User: The target is a DUF664 domain-containing protein.

Target sequence: MVTRAEPVPGLGEEAAHHAAYLRFLRETLLERCAALPVSEQRRPHVPSGWTPLELVDHVAHVERRWVVWGFLAEPVADPWGDWWQGDTATRWHVPEDRTLEDVAADLRSTAARTEELLATTPLETRAGTGGRFGAETGEQLPDLRWICFHLLQEYARHVGHLDVAVEVAGGPTGE

Starting minibinder: MTLKEQRDDLVSRLSVLVPKMQAKMKARGDDSEANKKLLADGIEILDFLQKIGDGDLTPEIIEKAKKIVRGMVRYVYFQI

Folding the sequences together gives this model.
Amino acid sequence: MVTRAEPVPGLGEEAAHHAAYLRFLRETLLERCAALPVSEQRRPHVPSGWTPLELVDHVAHVERRWVVWGFLAEPVADPWGDWWQGDTATRWHVPEDRTLEDVAADLRSTAARTEELLATTPLETRAGTGGRFGAETGEQLPDLRWICFHLLQEYARHVGHLDVAVEVAGGPTGE
Amino acid sequence: MTLKEQRDDLVSRLSVLVPKMQAKMKARGDDSEANKKLLADGIEILDFLQKIGDGDLTPEIIEKAKKIVRGMVRYVYFQI
């Protein structure tokens, strides 16, 4: 397995490091899932029952609901569409007609919004209200920096989960 | 902000958070004792803050209410 190179130090401001690491993790996640045949992308490989495609789709929804619906306070269709029955249900679900190509297109569309924000917006800028967050969120309203650390945590953790699932499925190792 | 202003803000926030937390717990089938207690505390502190006179407000009352609000905000808005 060719390991995707980690971003180098010295990229300038903190925001550039967030953008580089999020891109690195997004593309790693997509590559690991794509290393499996489509049948294995849709098959659980661990007892908790999630599939590689469900995990990648989950992270695509996480970024969209934190950045587009959350920070930008823009409406998004079906913001919990990665969950069973489209809300905060207990399990991830991907419809039969939704493919890794579809998920990757959605993820990259959202990534462009995040990258533009990181290029143009101070990290201490608070999320808007009227989307994900109500005004009653008050002092707990997150800033862009917090959202980016949350996304980093989500991506890094789930790349590790996916690496194990891919190895169990007979695919390449992630490291 | 004065104690009165902080109380009025907390009342406004709790008035929205209580029904949102109730609805979210129902939708999730969440019957955990910790979350039931948090909701009950939110309901109780909202009623208390609506009834207490301005001169009876203390920083301790305000901090208790803020702690409850922080927990409710986390429940309602900080799901993955």
């Amino acid at each position: 397995m060719v390991t995707r190179a980690e971003p180098v130090p010295g990229l300038g401001e903190e925001a550039a490091h967030h953008a580089a690491y999020l891109r690195f993790l997004r593309e790693t996640l997509l590559e690991r899932c794509a290393a499996l045949p489509v049948s294995e992308q849709r098959r659980p490989h661990v007892p908790s029952g999630w599939t590689p495609l469900e995990l990648v789709d989950h992270v695509a929804h996480v970024e969209r609901r934190w950045v587009v619906w959350g920070f930008l306070a823009e409406p998004v269709a079906d913001p919990w569409g990665d969950w069973w029955q489209g809300d905060t249900a207990t399990r991830w679900h991907v419809p039969e007609d939704r493919t890794l190509e579809d998920v990757a297109a959605d993820l990259r569309s959202t990534a462009a919004r995040t990258e533009e924000l990181l290029a143009t917006t101070p990290l201490e800028t608070r999320a808007g209200t009227g989307g994900r967050f109500g005004a009653e969120t008050g002092e707990q309203l997150p800033d862009l920096r917090w959202i980016c650390f949350h996304l980093l945590q989500e991506y890094a953790r789930h790349v590790g989960h996916l690496d194990v699932a891919v190895e169990v499925a007979g695919g390449p190792t992630g490291e | 902000m004065t104690l009165k202003e902080q109380r009025d803000d907390l009342v406004s926030r709790l008035s929205v958070l209580v029904p949102k937390m109730q609805a979210k717990m129902k939708a999730r089938g969440d019957d955990s004792e910790a979350n039931k207690k948090l909701l009950a505390d939110g309901i109780e502190i909202l009623d208390f803050l609506q009834k207490i006179g301005d001169g009876d407000l203390t920083p301790e009352i305000i901090e208790k209410a803020k702690k409850i609000v922080r927990g409710m905000v986390r429940y309602v808005y900080f799901q993955i």

Advisor: Every structure and effect described here comes from computational prediction rather than measurement.

User: Is binding gained or reduced with Val16→Ile, Phe78→Leu and Ile80→Asp in the binder?

Advisor: Gained, in the prediction, so this becomes the working design. Ile16 rests against target Glu136 as valine did. The smaller Leu78, in the binder's tail, keeps target Trp66 and Pro142 but gives up Phe133 and Trp146. Where Ile80 only grazed the target, Asp80 meets its Trp80 and forms a backbone hydrogen bond to its Arg65. The tail may sit better, though no single change can take the credit.

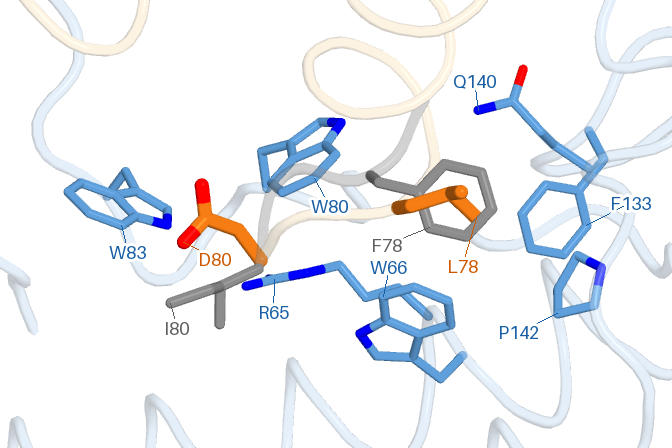
Phe78→Leu and Ile80→Asp near target Arg65, Trp66, Trp80 and Pro142, with old side chains gray, new ones orange and target residues blue. Throughout, dashed lines are the polar contacts of just the one model drawn; the text follows the consensus of the predictions, so the two can differ.

User: Is the variant with Arg13→Lys, Met72→Ile and Tyr77→Phe an upgrade or a downgrade?

Advisor: A predicted downgrade. In the binder's first helix, Lys13 loses arginine's salt bridge to target Glu139 and its hydrogen bonds to the backbone of Glu136 and Thr137, plausibly the main cost. In the third helix, Phe77 lacks the hydroxyl that bonded to target Glu136, while position 72 makes no lasting contact either way.

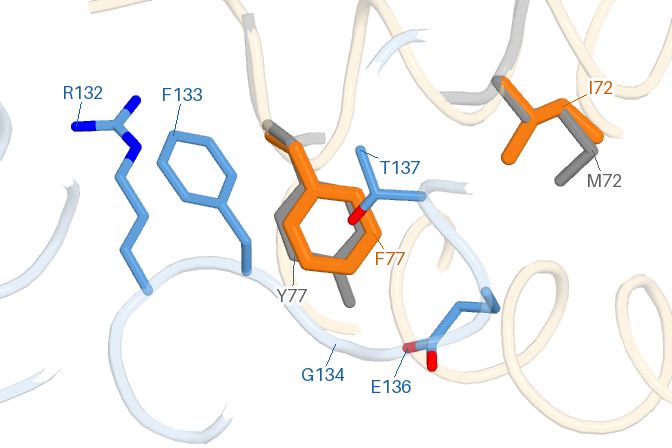
Tyr77→Phe and Met72→Ile, with target Arg132, Phe133 and Glu136.

User: Assume Leu17→Met and Tyr77→Gln are introduced. Is binding predicted to drop?

Advisor: Yes, sharply. Leu17 lay against target Glu136, and Tyr77 against target Arg132, Phe133 and Glu136. Polar glutamine may cover that patch poorly, but the variant cannot be placed reliably, so its contacts are unknown.

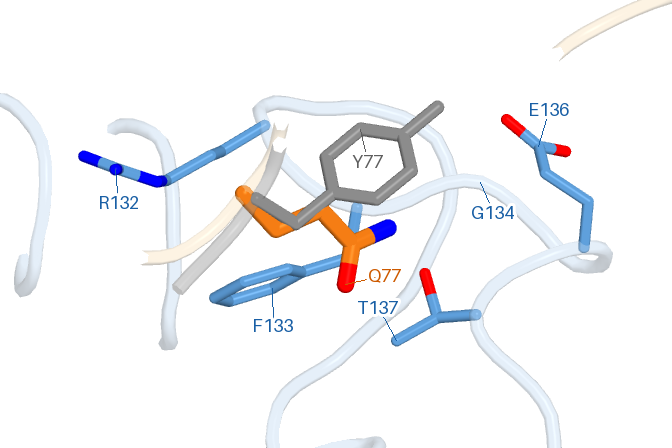
Tyr77→Gln overlaid on the working design's pose, beside target Arg132, Phe133 and Glu136.

User: Weaker or stronger: the binder with Arg13→Gln, Leu17→Phe and Arg70→Ile?

Advisor: Much weaker, as modelled, with no dependable bound arrangement. Gln13 lacks the charge that paired with target Glu139, Phe17 adds bulk where leucine met target Glu136, and Ile70 replaces a residue lying along target Gln140. Any of these could contribute.

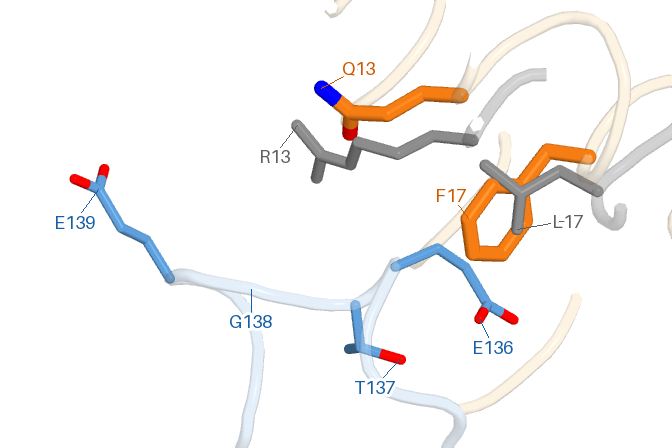
Arg13→Gln and Leu17→Phe, with target Glu136, Thr137 and Glu139.

User: Do Arg13→Lys and Leu17→Gln reduce affinity for the target?

Advisor: Yes, predicted affinity falls greatly. Both new residues merely brush target Glu136, and arginine's hydrogen bonds and salt bridge vanish. New contacts from binder Lys24 and Ala27 to target Trp80 do not compensate. Both Lys13 variants suggest that positive charge alone cannot replace arginine's branched hydrogen-bonding group, though neither isolates it.

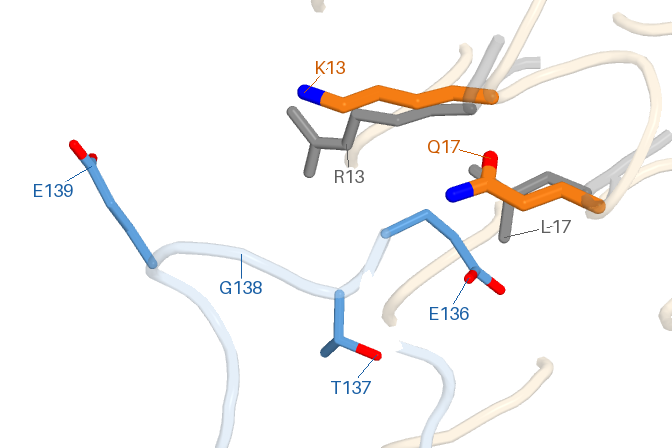
Arg13→Lys and Leu17→Gln, with target Glu136, Thr137 and Glu139.

User: Is binding gained or reduced with Ala23→Glu and Ala27→Asn?

Advisor: A gain is predicted, and both changes join the working design. These first-helix positions are peripheral: 23 has no consistent target contact before or after, and 27 only skims target Ala89 in either form. The contacts do not explain the gain.

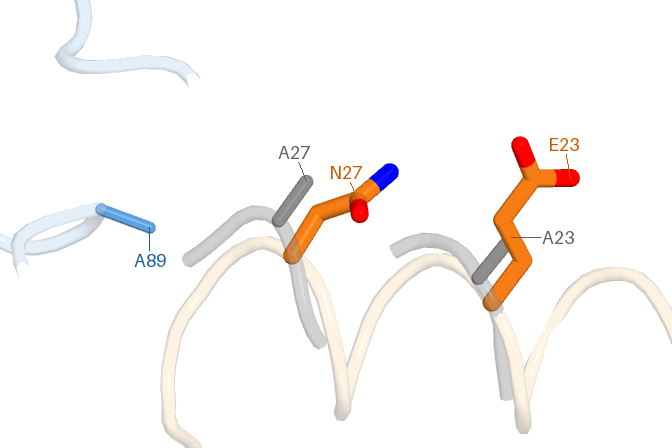
Ala27→Asn and Ala23→Glu, with target Ala89.

User: For binding, is the Arg74→Lys variant an upgrade or a downgrade?

Advisor: Neither; it is a predicted sideways move, so Arg74 stays. Both side chains are positive and only graze target Gln140 from the third helix, so the swap probably disturbs little.

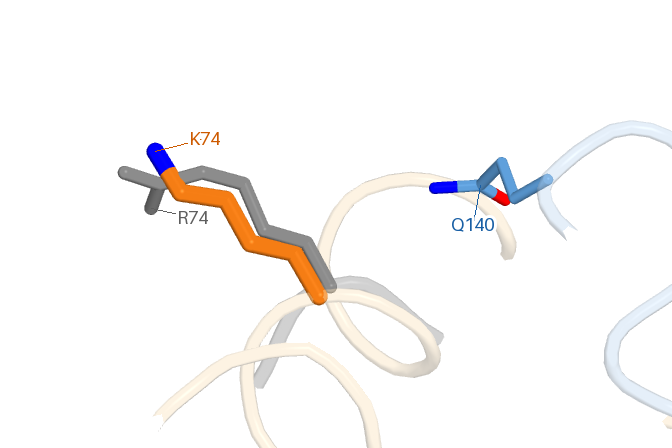
Arg74→Lys beside target Gln140.

User: Suppose Ile16→Glu, Arg70→Glu and Leu78→Tyr are introduced. Is binding predicted to drop?

Advisor: Yes, by a wide margin. Glu16 puts negative charge beside target Glu136, while binder Arg13 loses its salt bridge to target Glu139 and binder Arg28 leaves target Trp83. Glu70 keeps the contacts with target Gln140, and Tyr78 reaches target Trp146 and bonds to the backbone of Gln140. Charge repulsion may outweigh those added contacts.

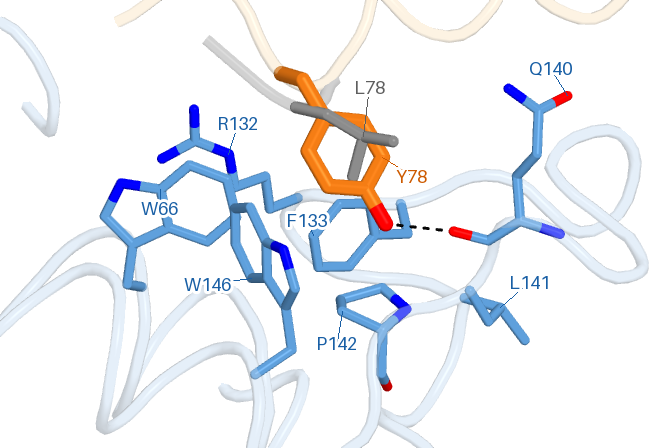
Leu78→Tyr among target Trp66, Gln140, Pro142 and Trp146.

User: Weaker or stronger with Leu17→Lys and Arg28→Pro?

Advisor: Far weaker in the prediction, with no trustworthy placement. Leu17 touched target Glu136, and Arg28 leaned on target Trp83. Proline may distort the end of the first helix, and lysine may be a poor substitute for leucine's nonpolar packing, even beside an acid.

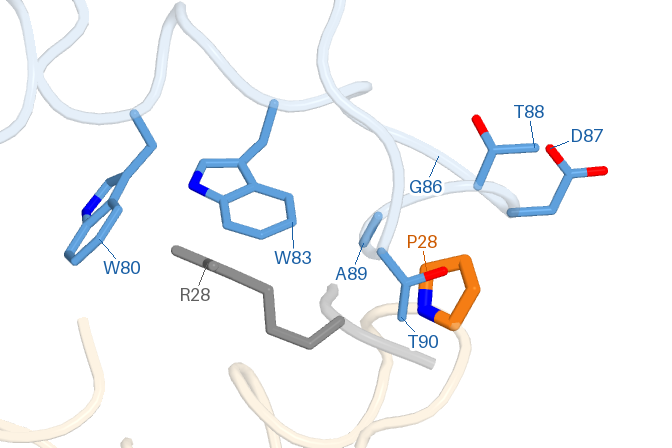
Arg28→Pro overlaid on the working design's pose, near target Trp80 and Trp83.

User: Does Tyr77→Leu reduce the binder's affinity?

Advisor: No, it raises predicted affinity and enters the working design. Leu77 keeps the backbone hydrogen bond to target Arg132 and still nestles against Phe133, Glu136 and Thr137. Tyrosine's packing against target Arg132 and its hydrogen bond to Glu136 are gone. Since this change comes alone, neither ring nor hydroxyl appears necessary; a compact hydrophobic side chain may simply fit better.

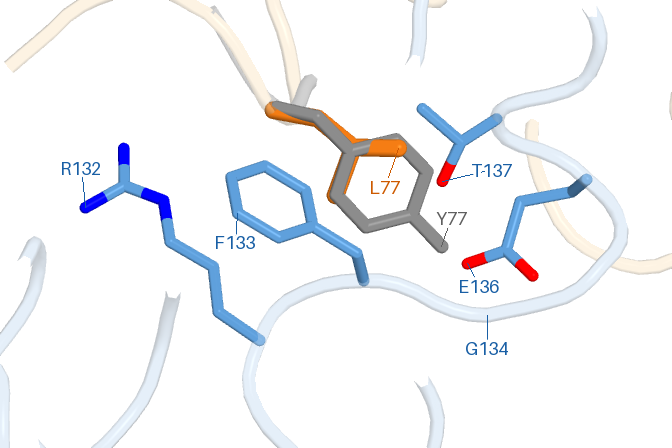
Tyr77→Leu beside target Arg132, Phe133, Glu136 and Thr137.

User: Is binding gained or reduced with Val73→Ile?

Advisor: Reduced, as computed, so Val73 stays. Both residues sit against target Thr137 and Gln140 from the third helix. The unchanged partners offer no explanation, though the extra carbon may crowd a snug site.

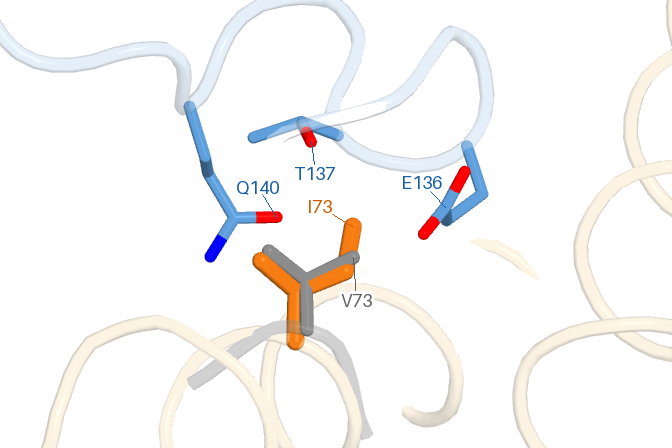
Val73→Ile beside target Thr137 and Gln140.

User: Is the variant with Ile16→Lys and Leu77→Ala an upgrade or a downgrade?

Advisor: A large predicted downgrade, leaving the binder's position uncertain. Alanine probably cannot fill leucine's space against target Phe133, Glu136 and Thr137. Lys16 could in principle attract target Glu136, which isoleucine touched, but its own effect cannot be separated out.

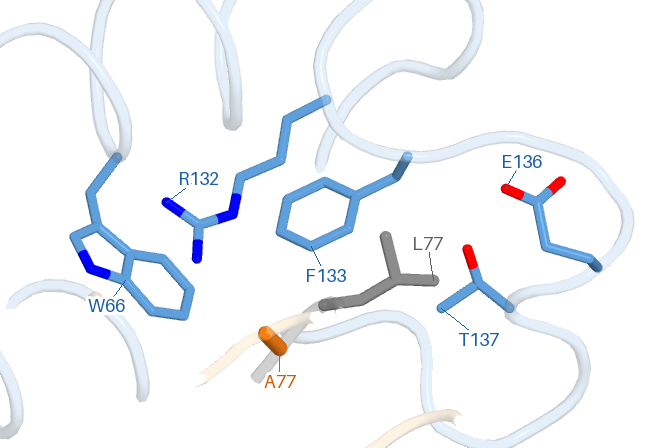
Leu77→Ala overlaid on the working design's pose, near target Phe133, Glu136 and Thr137.

User: Assume Arg13→Glu, Arg28→Leu and Leu78→Arg are introduced. Is binding predicted to drop?

Advisor: Yes, steeply, and no convincing complex emerges. In the old arrangement, Glu13 would face the target's acidic Glu136 and Glu139, and Arg78 would bring charge to its nonpolar Trp66 and Pro142. Both look unfavorable, and the arginine resting on target Trp80 and Trp83 is removed too.

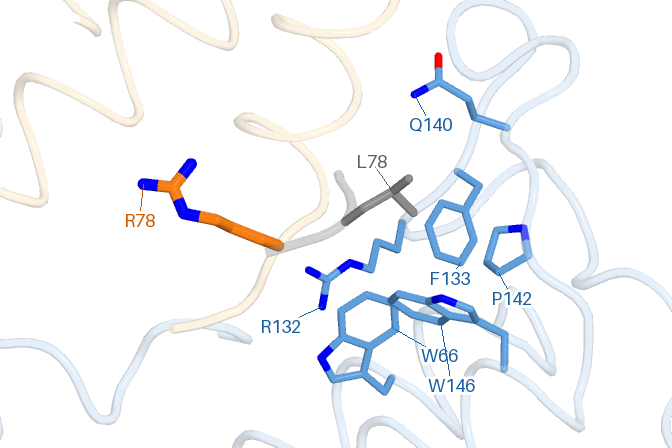
Leu78→Arg overlaid on the working design's pose, near target Trp66 and Pro142.

User: Weaker or stronger: the binder with Leu17→Ile and Arg28→Phe?

Advisor: It is predicted to be much weaker, with no reliable contacts to inspect. Isoleucine branches nearer the backbone, which may alter the fit against target Glu136. Phenylalanine lacks the positive charge that may suit Arg28 to the rings of target Trp80 and Trp83.

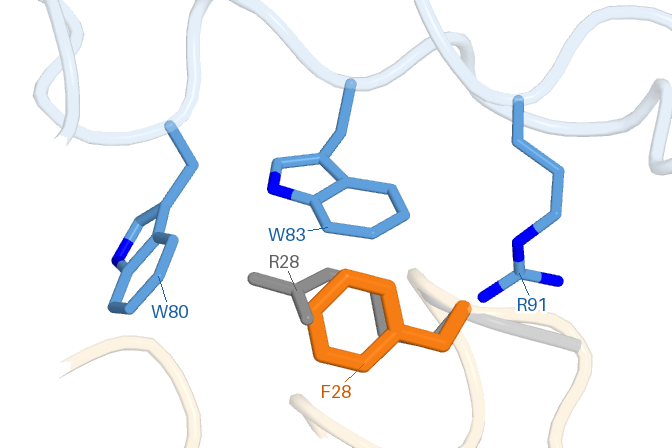
Arg28→Phe overlaid on the working design's pose, near target Trp80 and Trp83.

User: Do Arg13→Tyr and Arg70→Gln reduce affinity?

Advisor: Yes, expected affinity falls a long way, and the docking is unresolved. Tyr13 cannot form arginine's salt bridge to target Glu139, and Gln70 shortens the side chain that met target Gln140. Losing positive charge near this acidic stretch may be costly.

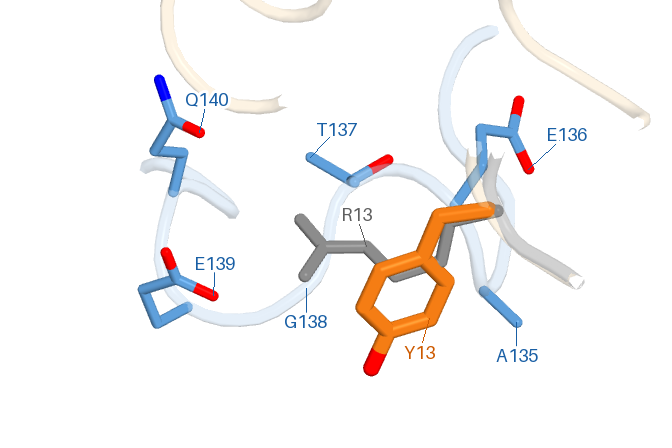
Arg13→Tyr overlaid on the working design's pose, near target Glu136, Thr137 and Glu139.

User: Is binding gained or reduced with Arg13→His, Arg28→Glu and Arg70→Lys?

Advisor: Greatly reduced in the prediction, with no clear binding mode. Histidine is shorter than arginine and mostly neutral, so it probably cannot span the target's Glu136 backbone and Glu139. Glu28 reverses the charge beside target Trp80 and Trp83. Lys70 preserves the charge near target Gln140, but its individual effect is unknown.

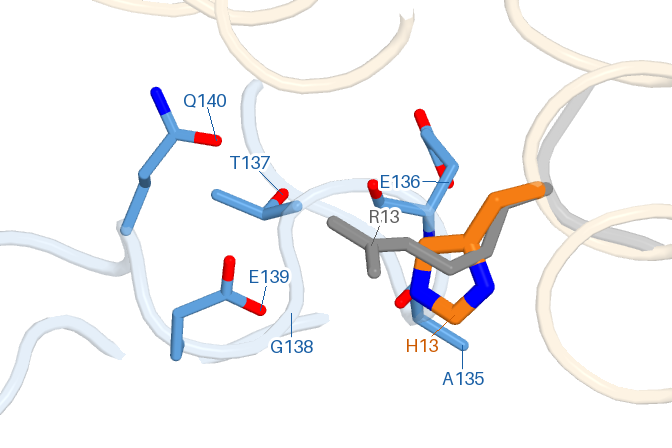
Arg13→His overlaid on the working design's pose, near target Glu136, Thr137 and Glu139.

User: Is the variant with Lys20→Asp and Arg70→Tyr an upgrade or a downgrade?

Advisor: A severe downgrade, as modelled, without a credible placement. Lys20 formed a salt bridge with target Glu136, which aspartate would likely repel. The rigid ring of Tyr70 might also fit poorly against target Gln140.

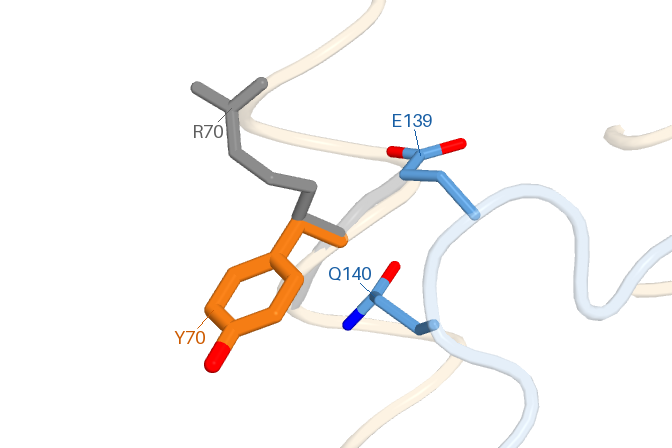
Arg70→Tyr overlaid on the working design's pose, near target Glu139 and Gln140.

User: Suppose Leu17→Lys, Arg28→Val and Val69→His are introduced. Is binding predicted to drop?

Advisor: Yes, heavily, and the new contacts cannot be established. Lys17 again replaces the leucine against target Glu136, and Val28 may be too short to reach target Trp80 and Trp83. Val69 had only glancing contact with target Gln140, but histidine there could still contribute.

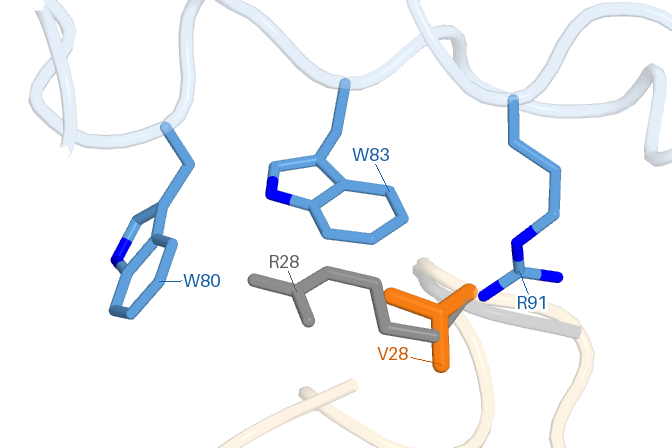
Arg28→Val overlaid on the working design's pose, near target Trp80 and Trp83.

User: Which design comes out best?

Advisor: The one carrying Val16→Ile, Ala23→Glu, Ala27→Asn, Tyr77→Leu, Phe78→Leu and Ile80→Asp. It is predicted to bind far better than the start, with a confidently modelled interface.

Its sequence is: MTLKEQRDDLVSRLSILVPKMQEKMKNRGDDSEANKKLLADGIEILDFLQKIGDGDLTPEIIEKAKKIVRGMVRYVLLQD

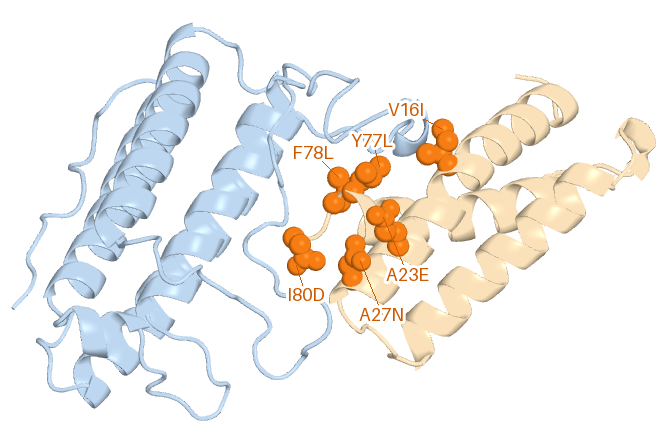
The final complex, with the target pale blue, the binder pale orange and side chains differing from the start as orange spheres.

User: What does this target want from a binder?

Advisor: The predictions favor positive charge and aliphatic packing around the target's acidic stretch. Binder Arg13 pairs with target Glu139 and bonds to the nearby backbone, binder Lys20 pairs with target Glu136, and binder Ile16 and Leu17 rest against that same glutamate.

On the binder's third helix, they favor valine over isoleucine at 73 and leucine over tyrosine at 77, the preferences shown by single changes, with Arg70 retained against target Gln140.

The target's tryptophans support the rest: binder Arg28 meets Trp80 and Trp83, and binder Leu78 meets Trp66 along with Pro142. Backbone hydrogen bonds link binder Gln79 to target Arg132, and binder Asp80 to target Arg65 and Trp66.

The predictions discourage acidic residues at binder positions 13, 16 and 20, glutamine or alanine at 77, and replacing Arg13, Leu17, Arg28 or Arg70. Those warnings come from combined changes, so each position's share remains uncertain.